The target is a ferrous iron transporter FeoA-like domain-containing protein from Bifidobacterium.

Target sequence: MSSTSPSHSLTLETCPLNTDVVIRAIALDERHRFRMLELGLRDGVTVRVVQKSNFGGRVVAKGTERIALDESTARSIHVTTTTAQTAH

Starting minibinder sequence: PSLAEIARAAAEVNLEAGRGEDSNFRGFQPLSREQTLAALRRRFPGLSEAELRRAIDRMARVARRYARELRRRGELELSWTREQVREVVRRLQ

The two are predicted to dock like this:
Amino acid sequence: MSSTSPSHSLTLETCPLNTDVVIRAIALDERHRFRMLELGLRDGVTVRVVQKSNFGGRVVAKGTERIALDESTARSIHVTTTTAQTAH
Amino acid sequence: PSLAEIARAAAEVNLEAGRGEDSNFRGFQPLSREQTLAALRRRFPGLSEAELRRAIDRMARVARRYARELRRRGELELSWTREQVREVVRRLQ
């Protein structure tokens, strides 16, 4: 359990494609956070990044919906994976 | 064709083939890098992969610079709009 690895900050920008992740924090100002809530994106929600875009940053799937997020927004949404922790 | 011309073509294919909002999609979805490469390969069959990738990278740098401007002005809500992508095309002339 003793780990000296630097802390890692996984975001919608950096997470693996097509992998379920859970939103842990949204580091955006209040106006943008309100917009995220309108889209159903908040702490505890499971999403999956399905596409990287040269313009819109990332395309995120939430259930049957897809939501285009620009790069800086995606970088501000912190996530964890749901399944990737256990070594065999 | 010059690097600038190829980069503008990359932005144009993203504007043309991008997906707008509907009941299951919020925001504007430009093409992926792979889709953009495929479209450029068809349009410029004599160019190397490296040349096409450099052009896409130039488009992306212009788009990121414009996104920073939009964010400073409070005009980037969460995602690109079709009009904002059109402006990237203009900036690559």
């Amino acid at each position: 359990m003793s780990s000296t690895s630097p802390s890692h900050s996984l975001t919608l920008e950096t997470c693996p494609l097509n992998t379920d992740v859970v939103i842990r924090a949204i580091a955006l100002d209040e106006r943008h956070r309100f917009r995220m809530l309108e889209l159903g994106l908040r702490d505890g929600v499971t999403v999956r990044v399905v596409q990287k875009s040269n313009f819109g940053g990332r395309v995120v799937a939430k259930g049957t919906e897809r939501i285009a997020l620009d790069e800086s927004t995606a970088r501000s949404i912190h996530v964890t994976t749901t399944t990737a922790q256990t070594a065999h | 064709p010059s690097l600038a011309e190829i980069a503008r073509a990359a932005a144009e294919v993203n504007l043309e083939a991008g997906r707008g909002e509907d009941s299951n999609f919020r925001g504007f979805q430009p093409l992926s890098r792979e889709q953009t490469l495929a479209a450029l390969r068809r349009r410029f069959p004599g160019l190397s992969e490296a040349e096409l990738r450099r052009a896409i990278d130039r488009m992306a740098r212009v788009a990121r610079r414009y996104a920073r401007e939009l964010r400073r002005r409070g005009e980037l809500e969460l995602s690109w709009t079709r009009e904002q992508v059109r402006e990237v095309v203009r900036r690559l002339q």

Every structure and outcome here is a computed prediction, with no binding measurements behind it.

## Mutant 1

Do A63F, L78G and W80F confer improved recognition of the target?

Result: No, predicted recognition worsens, so the starting design remains the template, the best design so far. Binder Leu78 rests against target His32, Arg35 and Met36, where glycine offers only backbone hydrogen bonds. Target Phe55 still meets binder position 63, but loses binder Val85 and Val88 and only grazes Phe80. Either loss of packing could be responsible.

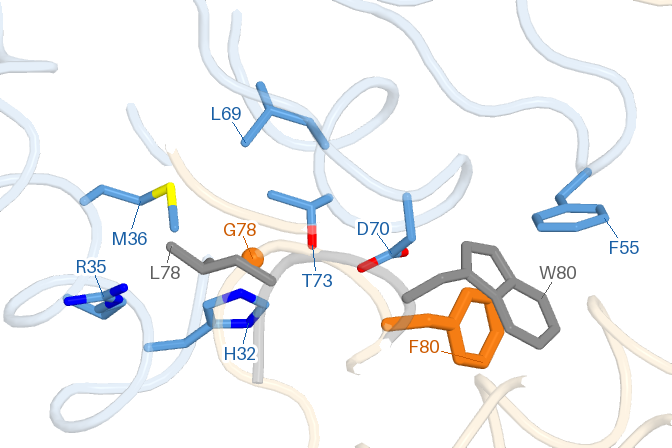
L78G and W80F near target His32, Met36 and Phe55, with old side chains gray, new ones orange and target residues blue. Each close-up shows one of several predicted models, with close polar atoms joined by dashes; the text follows the consensus of the predictions, so the two can differ.

## Mutant 2

Would the I56Q mutant outcompete the template for the target?

Result: Plausibly not; they look evenly matched in the prediction. In binder helix 3, Ile56 hardly reaches target Asn54. Glutamine hydrogen-bonds to it, but brings no net benefit and is not kept.

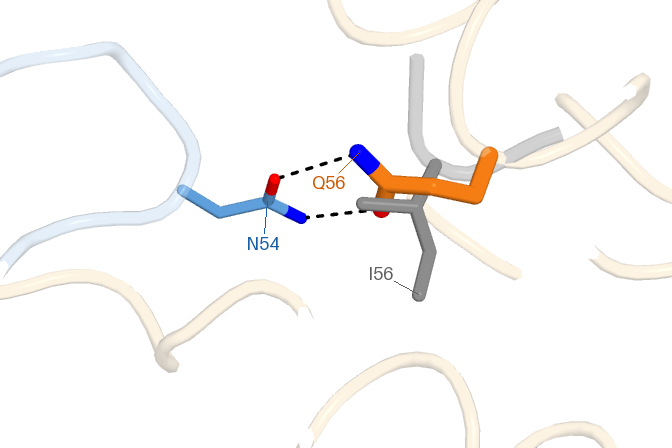
I56Q beside target Asn54.

## Mutant 3

How do Q35F, A63R and R71Q affect binding?

Result: Very unfavourably: predicted binding suffers greatly. The replacements remove the binder side chains that hydrogen-bond to target Gln51 and Ser72, and put a long, charged arginine where Ala63 meets target Phe55. The mutant cannot be placed reliably, leaving the cause unresolved.

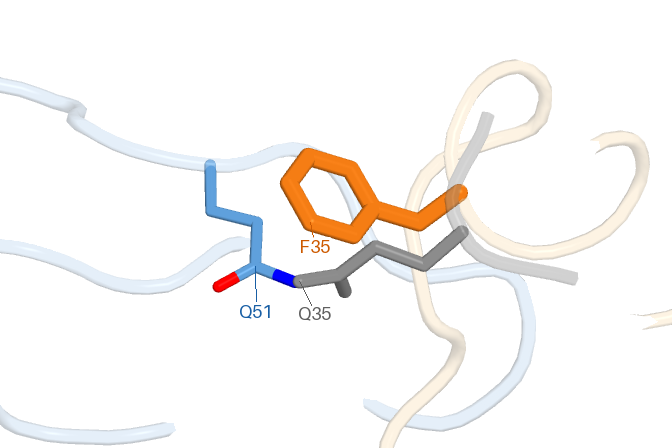
Q35F near target Gln51, overlaid on the template's pose.

## Mutant 4

Are P30A and L76E tolerated without loss of affinity?

Result: Yes, with predicted affinity unchanged, and the template stays. Binder Ala30 gives up proline's packing against target Ser53 and Phe55 but keeps the backbone bond to Gln51. Binder Glu76 hydrogen-bonds to target Ser72, perhaps offsetting repulsion from nearby Asp70.

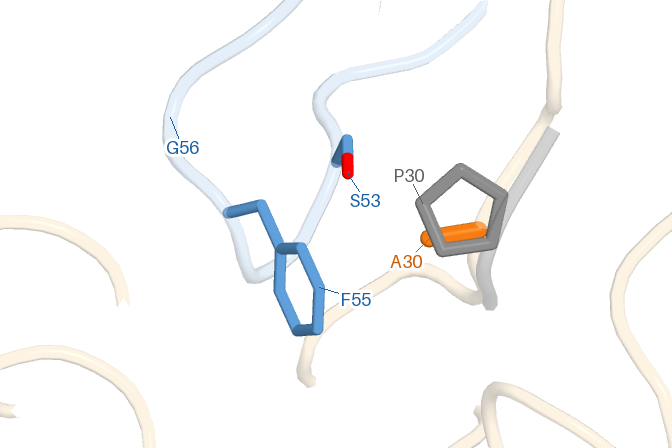
P30A beside target Ser53 and Phe55.

## Mutant 5

Would the R26Y mutant bind less well than the template?

Result: No, it is predicted to bind better and becomes the template. In this binder loop, both residues lie against target Leu39 and Ile67 and pair with the backbone of Arg66 and Ala68. Tyrosine also contacts target Glu65, and its ring may cover the two aliphatic side chains better than flexible arginine. The gain comes although binder Gln29 loses its hydrogen bond to target Gln51.

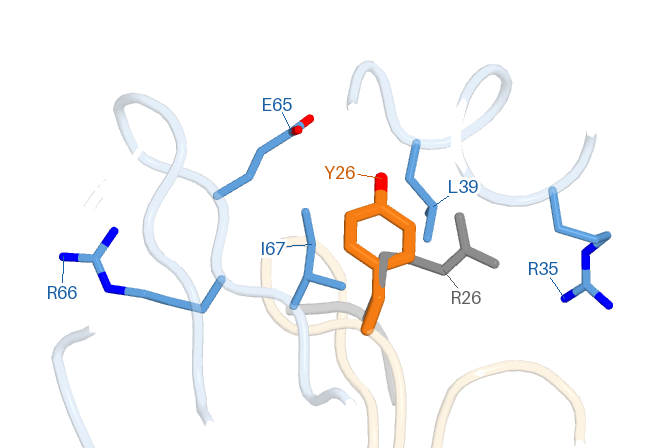
R26Y among target Leu39, Glu65 and Ile67.

## Mutant 6

Is the Q29L mutant a stronger binder than the template?

Result: No, it is predicted to be far weaker. Binder Gln29 leans on target Val59, a contact leucine might seem to suit, yet no dependable bound arrangement emerges. The contacts do not explain this.

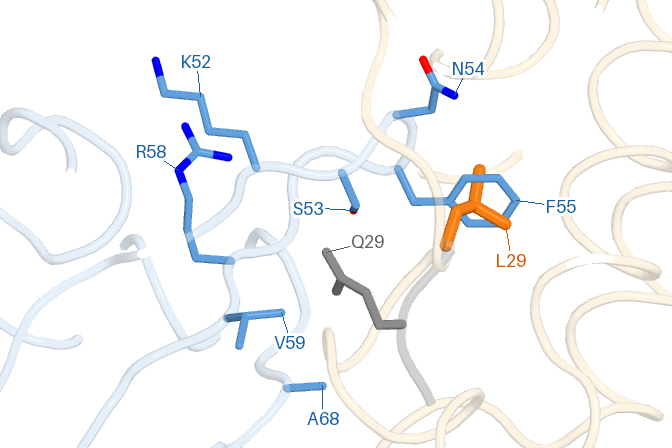
Q29L near target Ser53, Phe55 and Val59, overlaid on the template's pose.

## Mutant 7

Does L31D confer improved recognition of the target?

Result: No, predicted recognition worsens sharply. Binder residue 31 keeps its backbone hydrogen bonds to target Asn54, so its own contacts do not account for the drop. Elsewhere, binder Asn14 leaves target Phe55, while binder Arg71 gains a salt bridge to target Asp70. The loop may accommodate a charge poorly here.

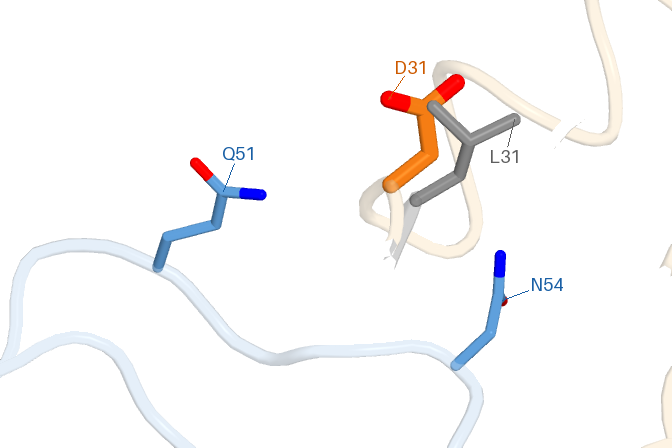
L31D beside target Gln51 and Asn54.

## Mutant 8

Would the mutant carrying L76F and L78P outcompete the template?

Result: No, the prediction suggests it would lose. Binder Phe76 still meets target Asp70. Binder Pro78 retains target Arg35 and Met36 but trades packing against His32 for Thr73. Proline may constrain this loop unfavourably, though neither replacement is tested alone.

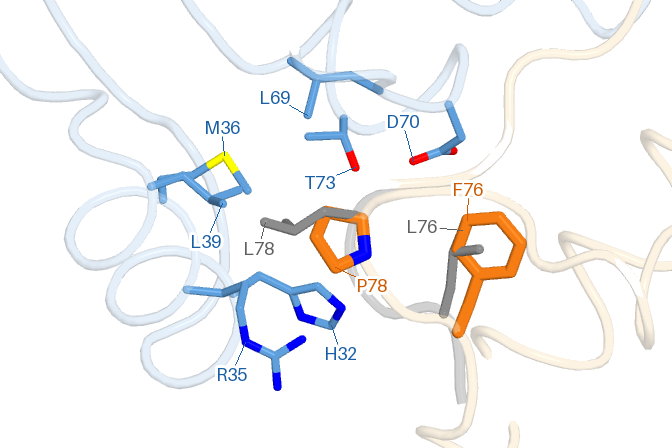
L76F and L78P near target His32, Met36 and Asp70.

## Mutant 9

What is the effect of S32V, R71L and E77K on binding?

Result: Strongly unfavourable: modelled binding suffers badly. In the template, binder Glu77 forms salt bridges with target Arg31 and Arg35, which would probably repel lysine. Leucine also cannot supply binder Arg71's hydrogen bond to target Ser72, and valine may disturb the loop where binder Ser32 bonds to target Asn54. With the mutant's placement uncertain, none can be singled out.

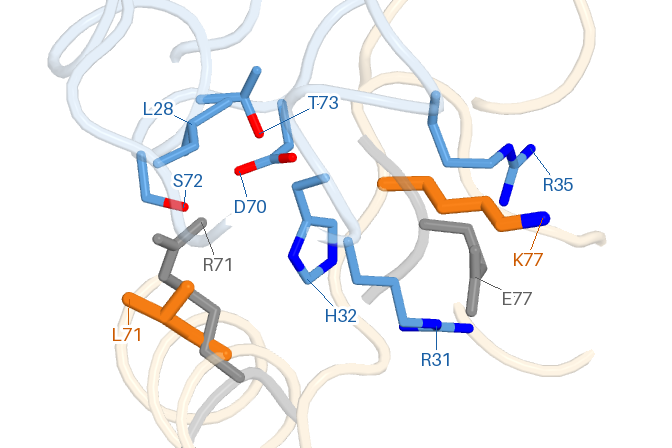
R71L and E77K near target Arg31, Arg35 and Ser72, overlaid on the template's pose.

## Mutant 10

Is F25I tolerated without loss of affinity?

Result: Yes, expected affinity is about the same, and the template stays. Binder Phe25 covers target Val59, Arg66 and Ala68, whereas isoleucine merely brushes Arg66. The ring appears dispensable, or new contacts from binder Pro30 and Ser32 to target Gln51 compensate.

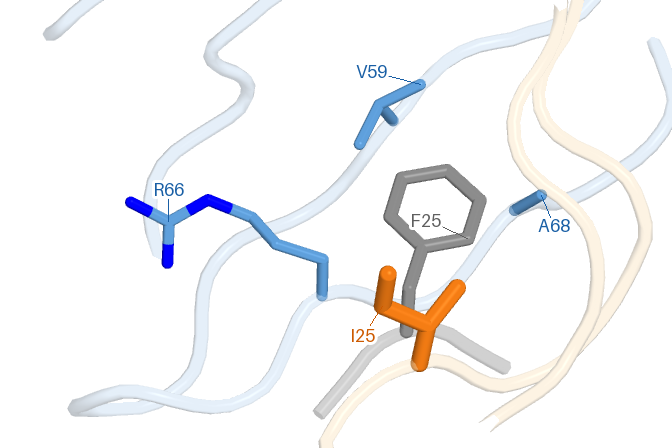
F25I beside target Val59, Arg66 and Ala68.

## Mutant 11

Would the mutant carrying M59Y and V88Y bind less well than the template?

Result: Yes, far less well in the prediction. Met59 and Val88, in binder helices 3 and 4, both press against target Phe55. Neither tyrosine holds a consistent target contact, and binder Asn14 also loses that ring. Together, the larger side chains may distort the pocket that receives it.

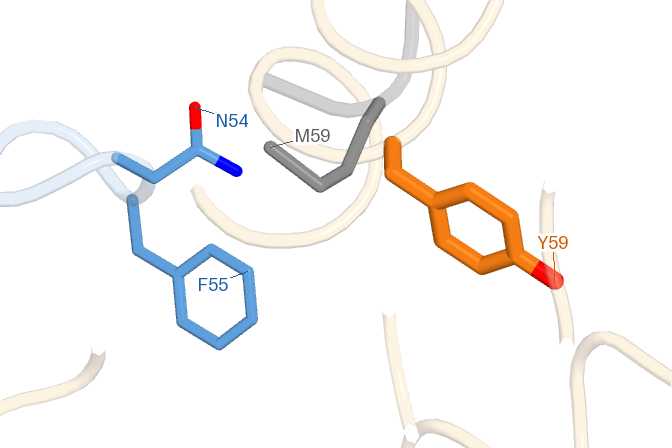
M59Y beside target Asn54 and Phe55.

## Mutant 12

Is the mutant carrying F25I and L78Y a stronger binder than the template?

Result: Yes, it is predicted to be stronger, and both replacements enter the template. Binder Tyr78 keeps leucine's contacts with target Arg35 and Met36 and its backbone bond to Asp70, while exchanging His32 for Leu39. Since F25I alone is neutral, tyrosine probably drives the gain, perhaps by reaching further along the target helix's hydrophobic face.

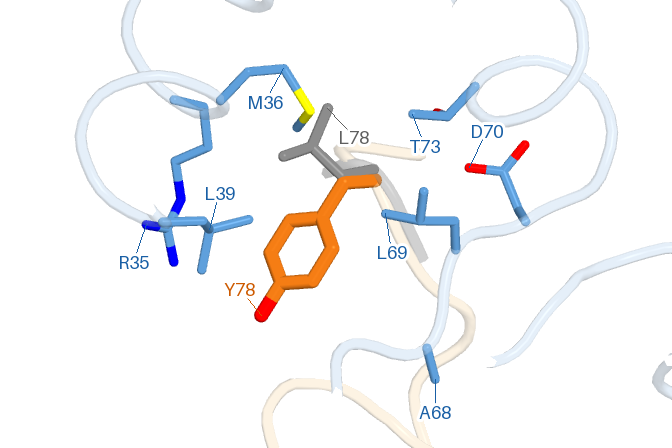
L78Y among target Arg35, Met36 and Leu39.

## Mutant 13

Do I25S and S79Y confer improved recognition of the target?

Result: No, computed recognition worsens. Binder Ser79 hydrogen-bonds to the backbone of target Ala68, while tyrosine only lies against that residue. Binder Ser25 contacts target Arg66, but its neighbour Tyr26 loses target Glu65. The missing hydrogen bond is a plausible cause, though either replacement could contribute.

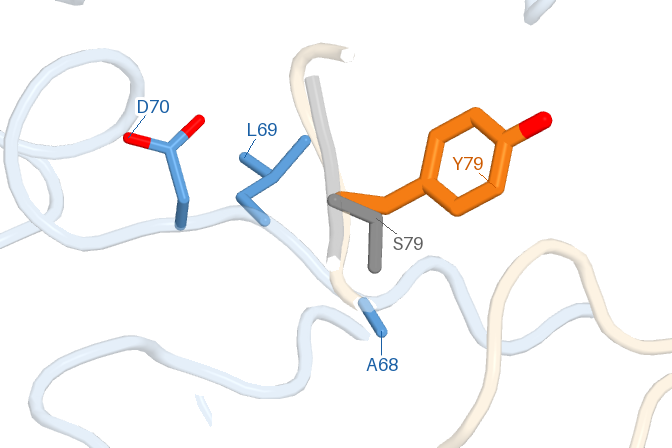
S79Y beside target Ala68, Leu69 and Asp70.

## Mutant 14

Would the mutant carrying N24G, A60R and R64K outcompete the template?

Result: Yes, the prediction suggests it would, and all three join the template. Binder Ala60 scarcely reaches target Asn54, whereas the longer arginine lies against it and hydrogen-bonds to its backbone. Binder Lys64 preserves the salt bridge to target Glu71, and Gly24 gives up a backbone bond to target Arg66. The new arginine contact may help, but its share is not isolated.

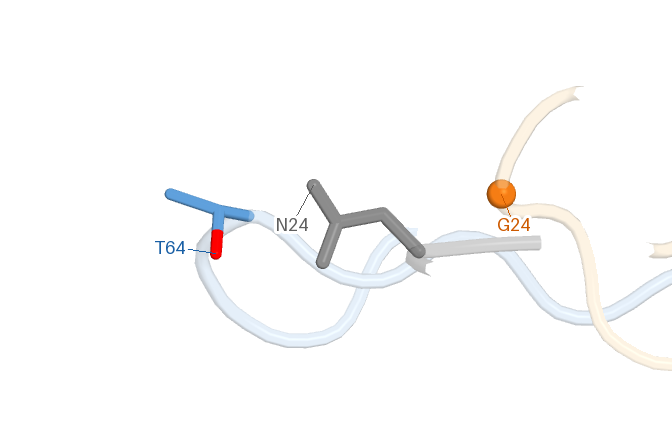
N24G near target Thr64.

## Mutant 15

How does Y78K affect binding?

Result: Very unfavourably: predicted binding falls steeply. Binder Tyr78 now nestles against target Met36, Leu39 and Leu69. Lysine keeps only Leu39 of these, along with the backbone bond to target Asp70, and brings positive charge close to target Arg35. Lost packing and repulsion probably combine.

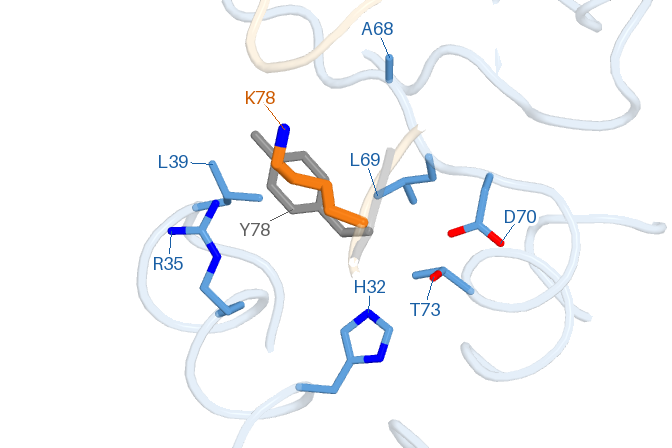
Y78K near target Arg35, Leu39 and Leu69.

## Mutant 16

Are N14E and Y26R tolerated without loss of affinity?

Result: No, predicted affinity drops. Both binder positions keep their packing, while Glu14 adds a hydrogen bond to target Asn54 and Arg26 a salt bridge to target Glu65. Such polar contacts need not repay the cost of shedding water. The result fits mutant 5's preference for tyrosine, although N14E may contribute.

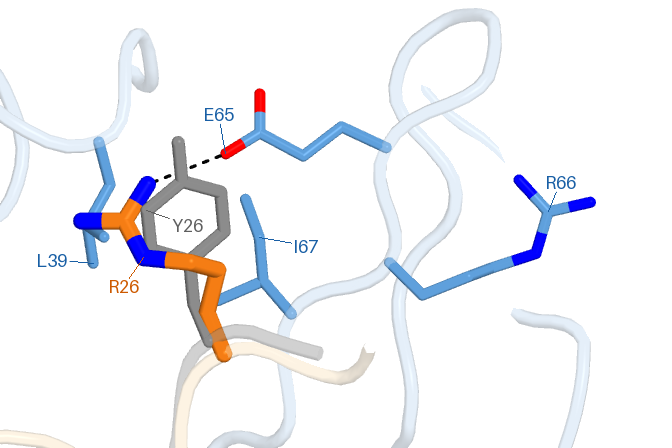
Y26R among target Leu39, Glu65 and Ile67.

## Mutant 17

Would the mutant carrying Q29I and M59L bind less well than the template?

Result: Yes, it is expected to bind much less well. Binder Gln29 hydrogen-bonds to target Gln51 in this template, which isoleucine's side chain cannot do. Branched leucine may also fit target Asn54 and Phe55 worse than binder Met59 does. No trustworthy complex emerges, echoing Q29L, but the two effects cannot be separated.

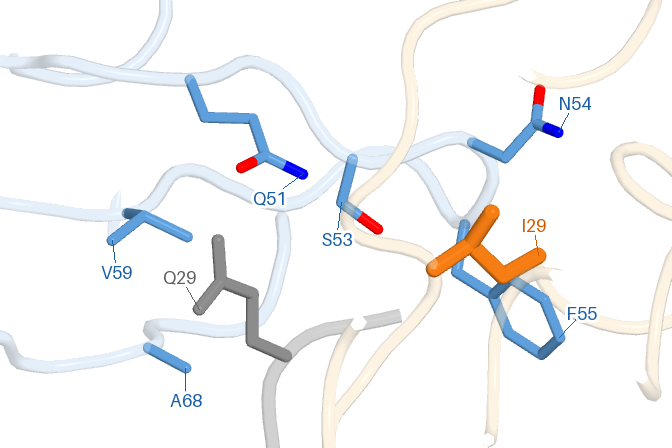
Q29I near target Gln51 and Val59, overlaid on the template's pose.

## Mutant 18

Is the mutant carrying R33E and R71M a stronger binder than the template?

Result: No, it is modelled as weaker. Binder Met71 still touches target Ser72 but lacks arginine's hydrogen bond to it and salt bridge to Asp70. Binder Lys64 also loses its bridge to target Glu71. Binder position 33 stays peripheral, so these polar losses seem the likelier cause.

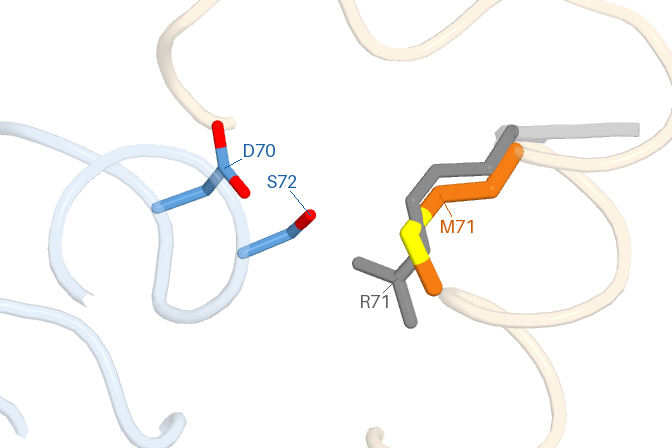
R71M beside target Asp70 and Ser72.

## What the target wants

Mutant 14 is the best design overall, predicted to bind far better than the start, with a confidently modelled interface. It carries N24G, F25I, R26Y, A60R, R64K and L78Y.

Final sequence: PSLAEIARAAAEVNLEAGRGEDSGIYGFQPLSREQTLAALRRRFPGLSEAELRRAIDRMRRVAKRYARELRRRGELEYSWTREQVREVVRRLQ

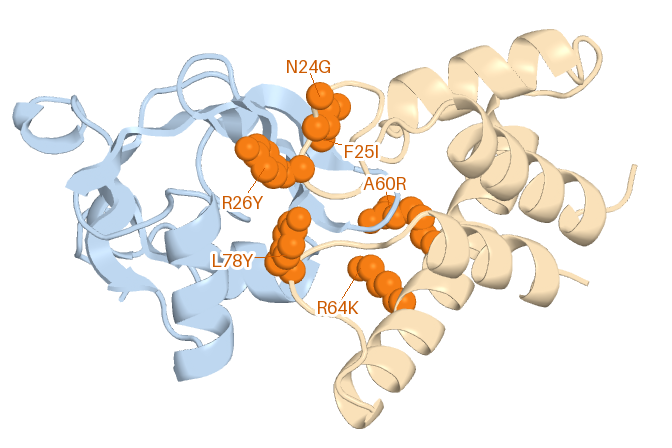
The final complex, with the target pale blue, the binder pale orange and changed side chains as orange spheres.

The predictions most clearly favour tyrosine at binder positions 26 and 78. Both pair with the target's backbone and touch its Leu39, with the first also covering target Ile67 and the second Met36 and Leu69. Around target Phe55, they favour keeping the hydrophobic pocket of binder Met59, Ala63, Trp80, Val85 and Val88.

Combined replacements suggest keeping complementary polar groups: binder Glu77 facing target Arg31 and Arg35, binder Arg71 and Lys64 facing target Asp70 and Glu71, and binder Arg60 and Ser79 bonding to the target's backbone.

The predictions disfavour lysine at binder position 78, leucine at 29 and aspartate at 31. Less directly, they argue against glycine or proline at 78 and against crowding the pocket for target Phe55. Binder positions 25, 30, 56 and 76 tolerate some change.